# Designing a nanobody against a cyclic di-GMP-binding protein

The target was a cyclic di-GMP-binding protein from Gammaproteobacteria, possibly a single domain of it. The site lay mostly on β-strands, with neighboring loops and helices, and mixed nonpolar and charged side chains.

Target sequence: MTLRGFKPSGVIEFGVRSDEVVTQSTLNLQYTPSPSLIPVQSHLKVFLNDQLMGVQTIEKDQLGKPNQLKMAIDPRYITDFNRIRLEFVGHYQNVCENPANSTLWLEVGKGSSLSLTVQKLPLE

Starting nanobody: DVQLQESGGGSVQAGGSLTLSCTASGLFFNIYVMGWYRQAPGKERELIATISAGGVANYKDSVQGRFIITRDNTGDNTKSTVTLQMNRLKPEDTAVYYCNTISASDDSMTWGQGTRVTVSS

Predicted starting complex, target first:
Amino acid sequence: MTLRGFKPSGVIEFGVRSDEVVTQSTLNLQYTPSPSLIPVQSHLKVFLNDQLMGVQTIEKDQLGKPNQLKMAIDPRYITDFNRIRLEFVGHYQNVCENPANSTLWLEVGKGSSLSLTVQKLPLE
Amino acid sequence: DVQLQESGGGSVQAGGSLTLSCTASGLFFNIYVMGWYRQAPGKERELIATISAGGVANYKDSVQGRFIITRDNTGDNTKSTVTLQMNRLKPEDTAVYYCNTISASDDSMTWGQGTRVTVSS
């Protein structure tokens, strides 16, 4: 999915079985930031069910090429039905930015995944 | 208004340890991610560790297993202290280290003055 200045958010939904509890969760994110982004000021926020879980800054050596992020997610906020929201905060110049600027983007690749460690609940 | 105060920098030989501290005040700590960044001479500032309001830590690969970020909130919601324990230090860890916050609702970054860490071989 492509995140842009005028549409900076993407959502990933997932469910967890009612007879399981998540003990560990890791977001594996593949992303390509636009070569025009200002490093460090540009960043990606990761939310789970509207709680901010983490931030990844865009670094100069990441621009214009695929990168990987491995982020631990707090399993205490995981429920039966969950939304991961990715929010792109992009900057391409210091003043007077246009959110519709075509250079203002971040691509989230299909190589992205969510890894969950679960424990089955007893039947009693 | 966020106020950041960094401390704990200094000089150490390779293999040594240092503890950095950052006190942030004026925060509702349940909505902020606290982070440590570093900037080596001639390089861009890089994020090396974060900790969520709930205490979940994430690390850059280059420091994973050597650095430990922890967060201690004193008895109200207006003050947080974040600690970076740096172990098995290498000359490439030489940098100015900065503490920073990012909120759920505000995209601005607030920087402290930084604390210098020098690791000699």

Every structure and binding outcome here came from prediction, with nothing measured. Residues are numbered sequentially along each chain, without an antibody numbering scheme. Each design was made from, and compared with, the current lead, initially the starting nanobody.

## 1. Val33Met

With Val33Met in CDR1, computed binding went down sharply. Valine had rested against the target's Leu52 and Val55, whereas the variant could not be placed reliably on the target. The longer methionine may have fitted poorly against this nonpolar patch.

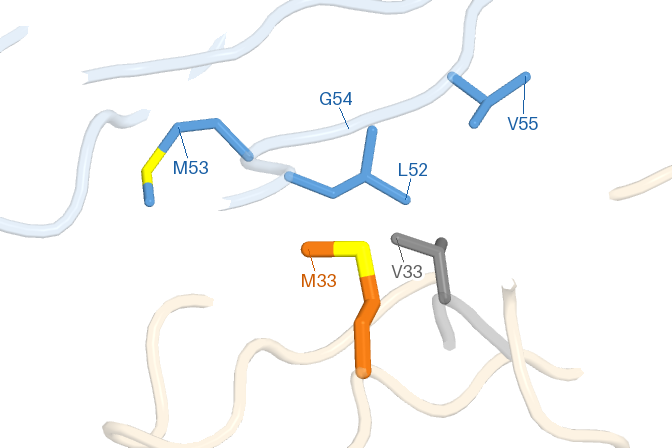
Val33Met near target Leu52 and Val55, with the old side chain gray, the new one orange and target residues blue. The close-ups each come from a single predicted structure, whose polar contacts are dashed; a bond that most other predictions lack is treated as absent in the text.

## 2. Ser105Ala

Ser105Ala in CDR3 was predicted to be tolerated, with no gain, and was not kept. Both residues only grazed target Lys45, suggesting that the hydroxyl contributed little. The binder's Val33 and Ala104 lost contact with target Val55 and Leu52, respectively, at no evident cost.

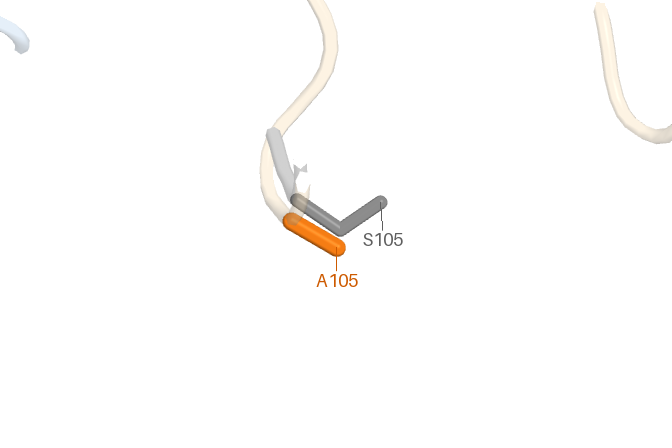
Ser105Ala, with no target residue near enough to show.

## 3. Ala104Asp

Predicted affinity was far lower after Ala104Asp in CDR3. Alanine had nestled against target Phe47 and Leu52 while its backbone hydrogen-bonded to Lys45. No dependable complex emerged with aspartate, plausibly because burying a charge against nonpolar side chains is costly.

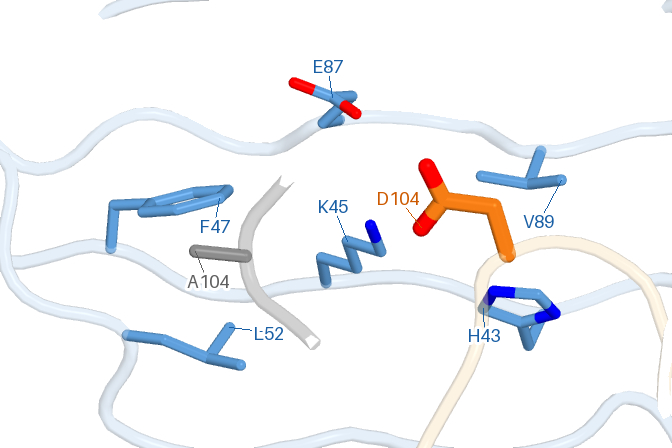
Ala104Asp overlaid on the lead's pose, near target Lys45, Phe47, Leu52 and Glu87.

## 4. Ser52His, Ser103Thr, Ala104Asn and Asp107Glu

Combining Ser52His in CDR2 with Ser103Thr, Ala104Asn and Asp107Glu in CDR3 was predicted to be severely damaging. In the lead, Ser52 brushed target Met53, the backbones of Ser103 and Ala104 bonded to target Lys45, and Asp107 formed a salt bridge with that lysine. The variant's position was uncertain. A larger, polar residue at 104 was one possible cause among the four.

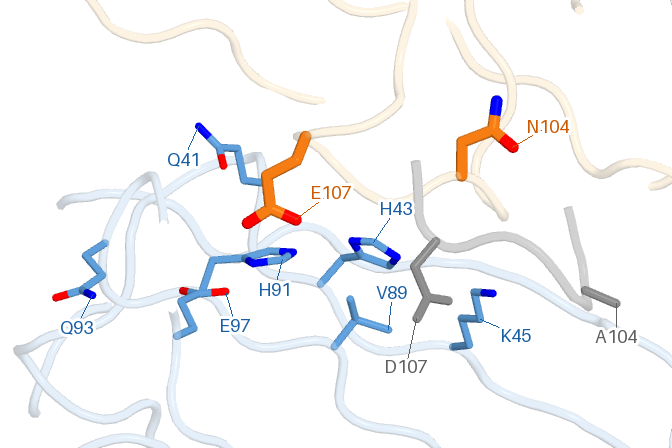
Ala104Asn and Asp107Glu overlaid on the lead's pose, near target His43, Lys45 and Val89.

## 5. Ala57Thr

Ala57Thr in CDR2 decreased predicted affinity. Either residue made only marginal contact with target Ala72. Elsewhere, binder Leu47 gained contact with target Thr57, while Val33 parted from target Val55 and Ala104 from target Leu52. The same losses had been harmless in design 2, so the contacts did not explain the decline.

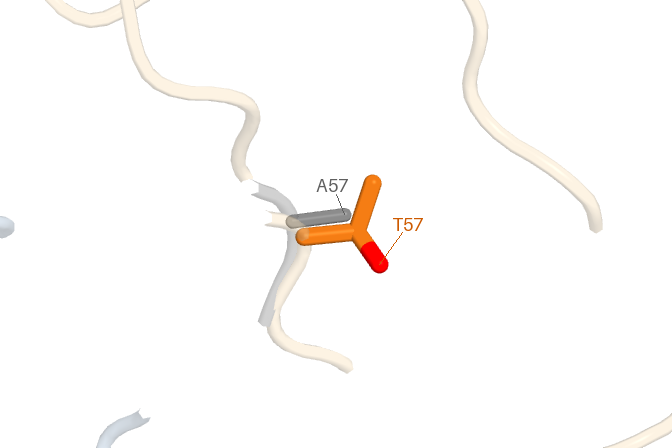
Ala57Thr, with no target residue within drawing range.

## 6. Ala104Trp

Computed binding went down steeply with Ala104Trp in CDR3, and no reliable arrangement was found. Tryptophan could in principle suit the target's nonpolar Phe47 and Leu52, but it is much bulkier than alanine. Together with the aspartate result, this suggested room for only a small side chain.

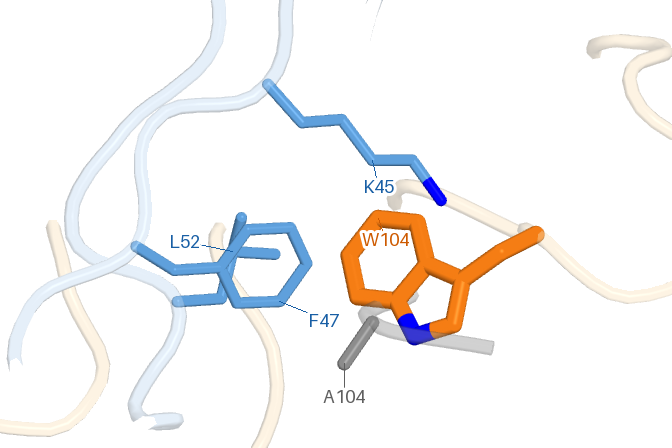
Ala104Trp overlaid on the lead's pose, beside target Lys45, Phe47 and Leu52.

## 7. Val56Phe

Val56Phe in CDR2 increased predicted affinity, and this design became the current lead. Valine had touched target Ala72 and Asp74; phenylalanine kept both and also reached Ile73 and Pro75. The larger nonpolar side chain probably helped by covering more surface, even though binder Ala104 lost contact with target Leu52.

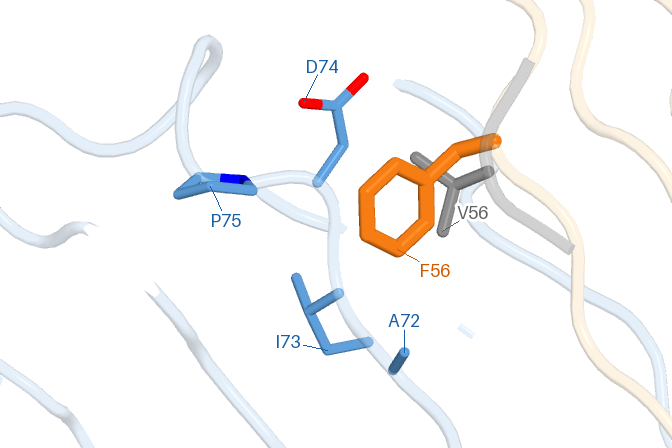
Val56Phe beside target Ala72, Ile73, Asp74 and Pro75.

## 8. Val33Ile, Ile102Ser, Ser103Thr and Ser105Ala

When Val33Ile in CDR1 accompanied Ile102Ser, Ser103Thr and Ser105Ala in CDR3, predicted affinity was much lower. Val33 and Ile102 had lain against target Leu52 and Val55, respectively, with both serines near target Lys45. The variant gave no trustworthy complex. Serine at 102 may have sacrificed nonpolar packing, but its effect was not isolated.

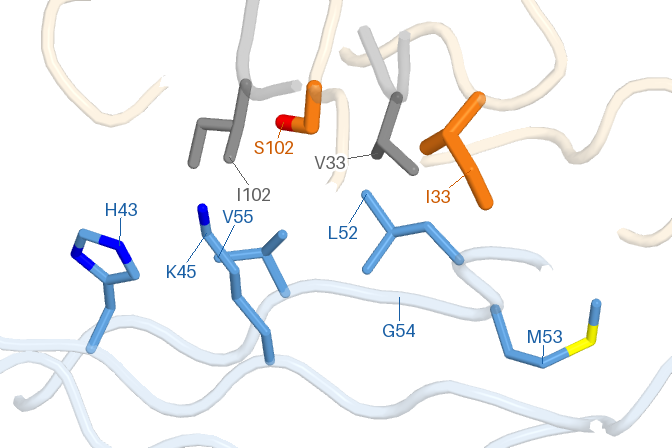
Val33Ile and Ile102Ser near target Lys45, Leu52 and Val55.

## 9. Val33Tyr, Asn58Ser, Ile102Leu and Asp107Tyr

Val33Tyr, Asn58Ser, Ile102Leu and Asp107Tyr, spread over all three CDRs, were together predicted to be highly damaging. Asn58 had leaned on target Met71 and Ala72 and hydrogen-bonded to the latter's backbone. The other three residues had engaged target Leu52, Val55, Lys45 and Val89. With so many contact residues replaced and no reliable model of the result, the cause remained unresolved.

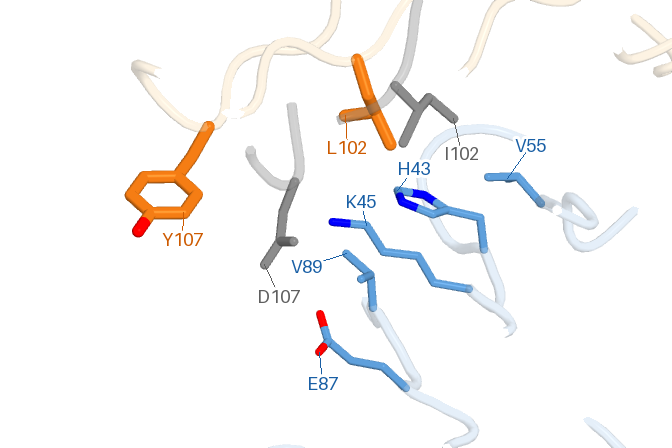
Asp107Tyr and Ile102Leu overlaid on the lead's pose, near target Lys45, Val55 and Val89.

## 10. Ile102Val

Computed binding went up with Ile102Val in CDR3, which joined Phe56 in the current lead. Valine, one carbon smaller, kept the contact with target Val55 and added one with Lys45, while binder Ala104 regained target Leu52. That lysine lost its hydrogen bond to Ala104 and its salt bridge with Asp107. A closer fit may have outweighed these polar interactions, which compete with water.

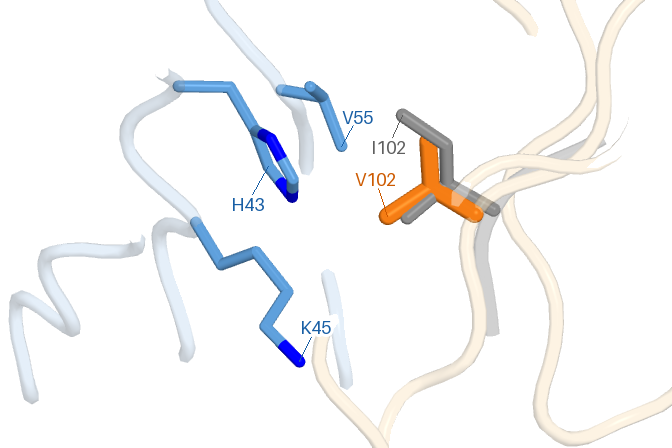
Ile102Val among target His43, Lys45 and Val55.

## 11. Ser108Glu

Ser108Glu in CDR3 left predicted affinity about the same, so the lead stood. Neither residue contacted the target consistently, and the added charge presumably stayed in solvent.

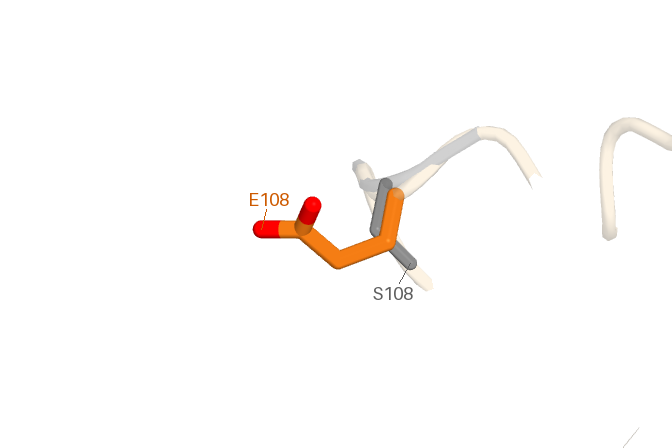
Ser108Glu, with no target residue close enough to appear.

## 12. Ile31Leu

After Ile31Leu in CDR1, computed binding was essentially unchanged, and the substitution was not retained. Both isomers merely skimmed target Leu52, so their different branching probably mattered little.

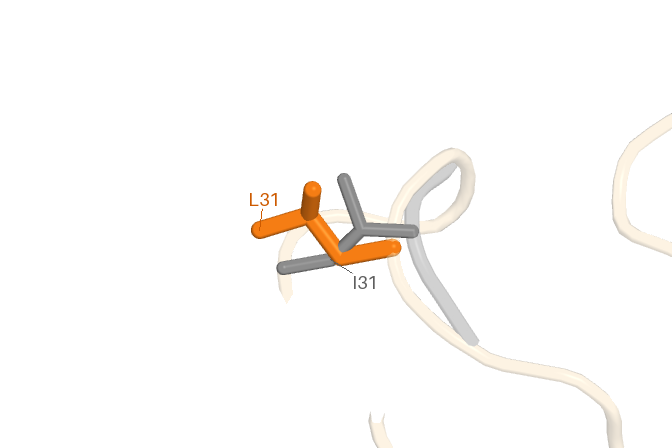
Ile31Leu, with no target residue near enough to draw.

## 13. Met109Trp

Predicted affinity decreased greatly with Met109Trp in CDR3. Methionine had sat against target His43, whereas tryptophan made only glancing contact with His43 and Val40. The binder's Val33, Tyr37 and Ala104 also lost their respective contacts with target Val55, Thr57 and Leu52. The rigid ring may have pushed the surfaces apart where flexible methionine had fitted.

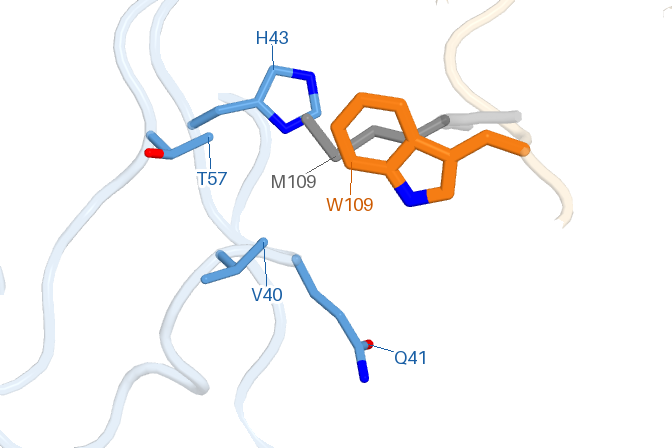
Met109Trp near target Val40, His43 and Thr57.

## 14. Thr50Asn

Thr50Asn in CDR2 was predicted to be damaging. Threonine had scarcely reached target Val55, while asparagine hydrogen-bonded to its backbone. The new bond may not have repaid the cost of stripping water from the amide, although the contacts alone did not account for the loss.

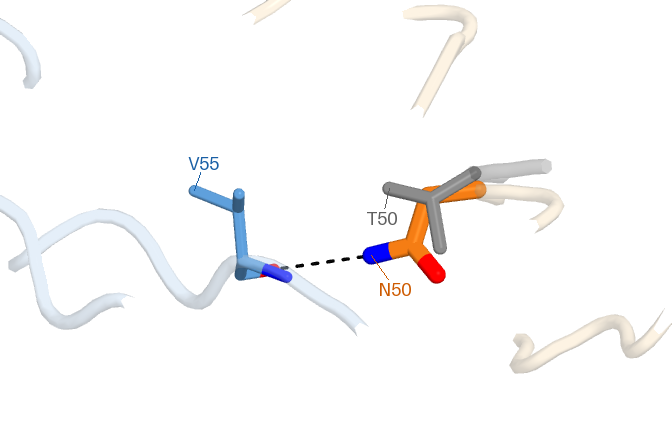
Thr50Asn beside target Val55.

## 15. Phe29Trp, Phe56Tyr, Ser105Thr and Asp106Glu

With Phe29Trp in CDR1, Phe56Tyr in CDR2, and Ser105Thr and Asp106Glu in CDR3, predicted affinity was higher. All four entered the current lead.

Each new residue behaved like its predecessor. Trp29 made no lasting contact, Tyr56 covered target Ala72 through Pro75, Thr105 grazed target Lys45, and Glu106 kept a backbone hydrogen bond to that lysine. The contacts therefore offered no explanation, and no single substitution could be credited.

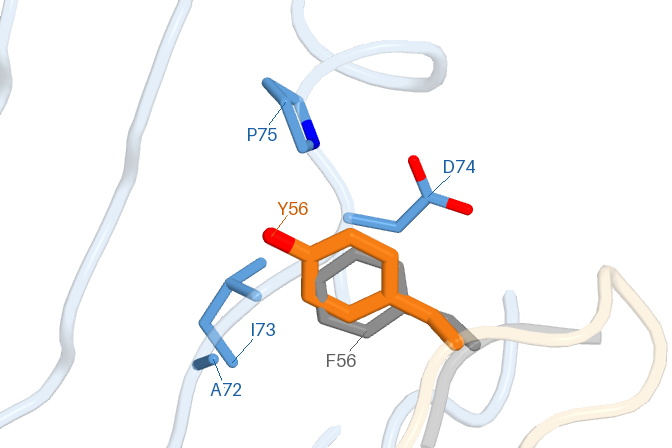
Phe56Tyr against target Ala72, Ile73, Asp74 and Pro75.

## 16. Ser103His

Computed binding went down with Ser103His in CDR3. The backbone hydrogen bond to target Lys45 survived, and binder Ala104 regained its own bond to that residue. Histidine may have suited the loop less well than the small serine, but the contacts revealed no cause.

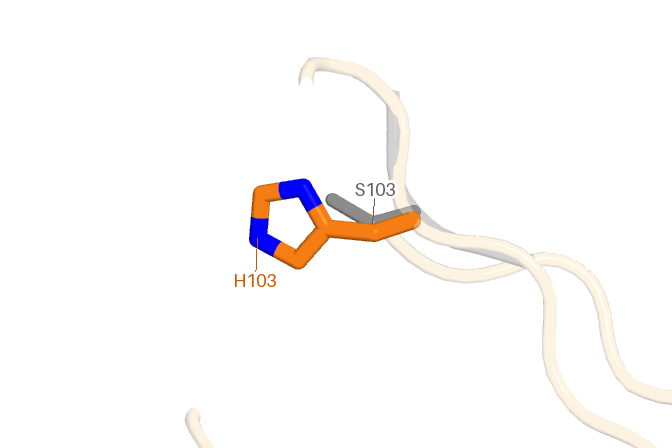
Ser103His, with no target residue close enough to show.

## 17. Ile31Val, Gly54Pro, Tyr56His and Asp107Glu

Ile31Val, Gly54Pro, Tyr56His and Asp107Glu together decreased predicted affinity sharply, leaving the binder's placement uncertain. In CDR2, Gly54 had hydrogen-bonded through its backbone to target Arg76. Proline restricts the backbone and lacks an amide hydrogen, so it might have distorted this loop. Alternatively, the packing of Tyr56, or of Asp107 against target Val89, could have suffered; Ile31 had hardly met the target.

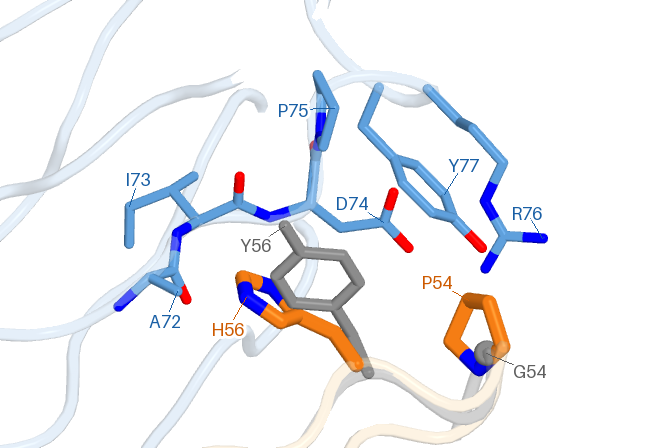
Tyr56His and Gly54Pro overlaid on the lead's pose, near target Ala72 through Tyr77.

## 18. Tyr56Leu

Tyr56Leu in CDR2 was predicted to be tolerated but brought no gain, so tyrosine stayed. Leucine retained target Ala72, Ile73 and Asp74 while losing Pro75. Neither an aromatic ring nor the proline contact therefore seemed essential. Reaching Ile73, which the original valine had not done, may have mattered more.

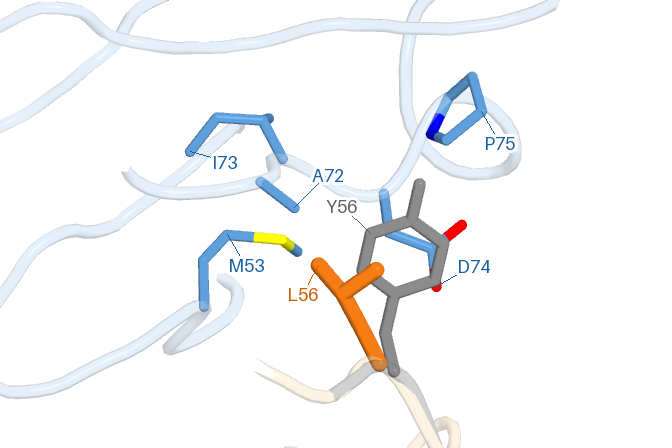
Tyr56Leu near target Met53 and Ala72 through Pro75.

## The final design and the target's preferences

Design 15 was the best overall, carrying Phe29Trp, Val56Tyr, Ile102Val, Ser105Thr and Asp106Glu relative to the start. Its predicted affinity was far higher than the starting nanobody's, and its interface was modelled with confidence.

Final sequence: DVQLQESGGGSVQAGGSLTLSCTASGLFWNIYVMGWYRQAPGKERELIATISAGGYANYKDSVQGRFIITRDNTGDNTKSTVTLQMNRLKPEDTAVYYCNTVSATEDSMTWGQGTRVTVSS

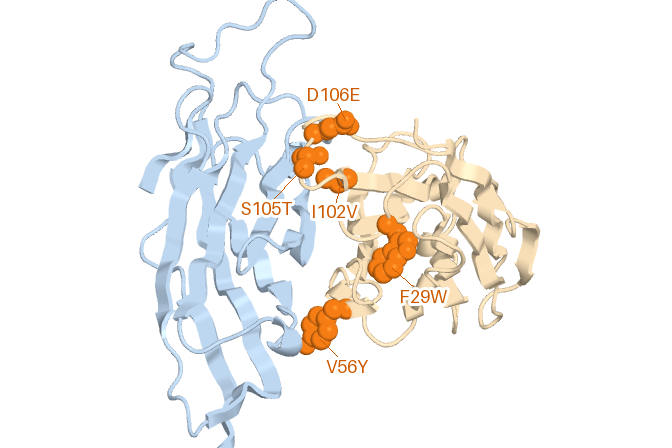
The final complex, with the target pale blue, the binder pale orange and side chains that differ from the start as orange spheres.

The predictions favored compact nonpolar residues against the target's strands: Val33 on Leu52 and Val55, Val102 on Lys45 and Val55, and Ala104 on Phe47 and Leu52. Binder position 56 favored more reach, with phenylalanine, tyrosine or leucine lying along target Ala72 to Asp74. At 109, flexible methionine suited target His43.

Around these, the final model kept hydrogen bonds from binder Gly54 and Asn58 to target Arg76 and Ala72, and from the Ser103 and Glu106 backbones to target Lys45. Framework contacts, including Tyr37 on target Thr57, Trp111 on target Val40 and the Lys60 salt bridge to target Glu59, involved residues that were never substituted.

The predictions disfavored methionine at 33, charge or bulk at 104 and tryptophan at 109 most strongly, followed by the larger residues tried at 50, 57 and 103. The single substitutions at peripheral positions 31, 105 and 108 made little difference. Overall, predicted affinity appeared to depend more on side chains sized to fit this surface than on extra hydrogen bonds.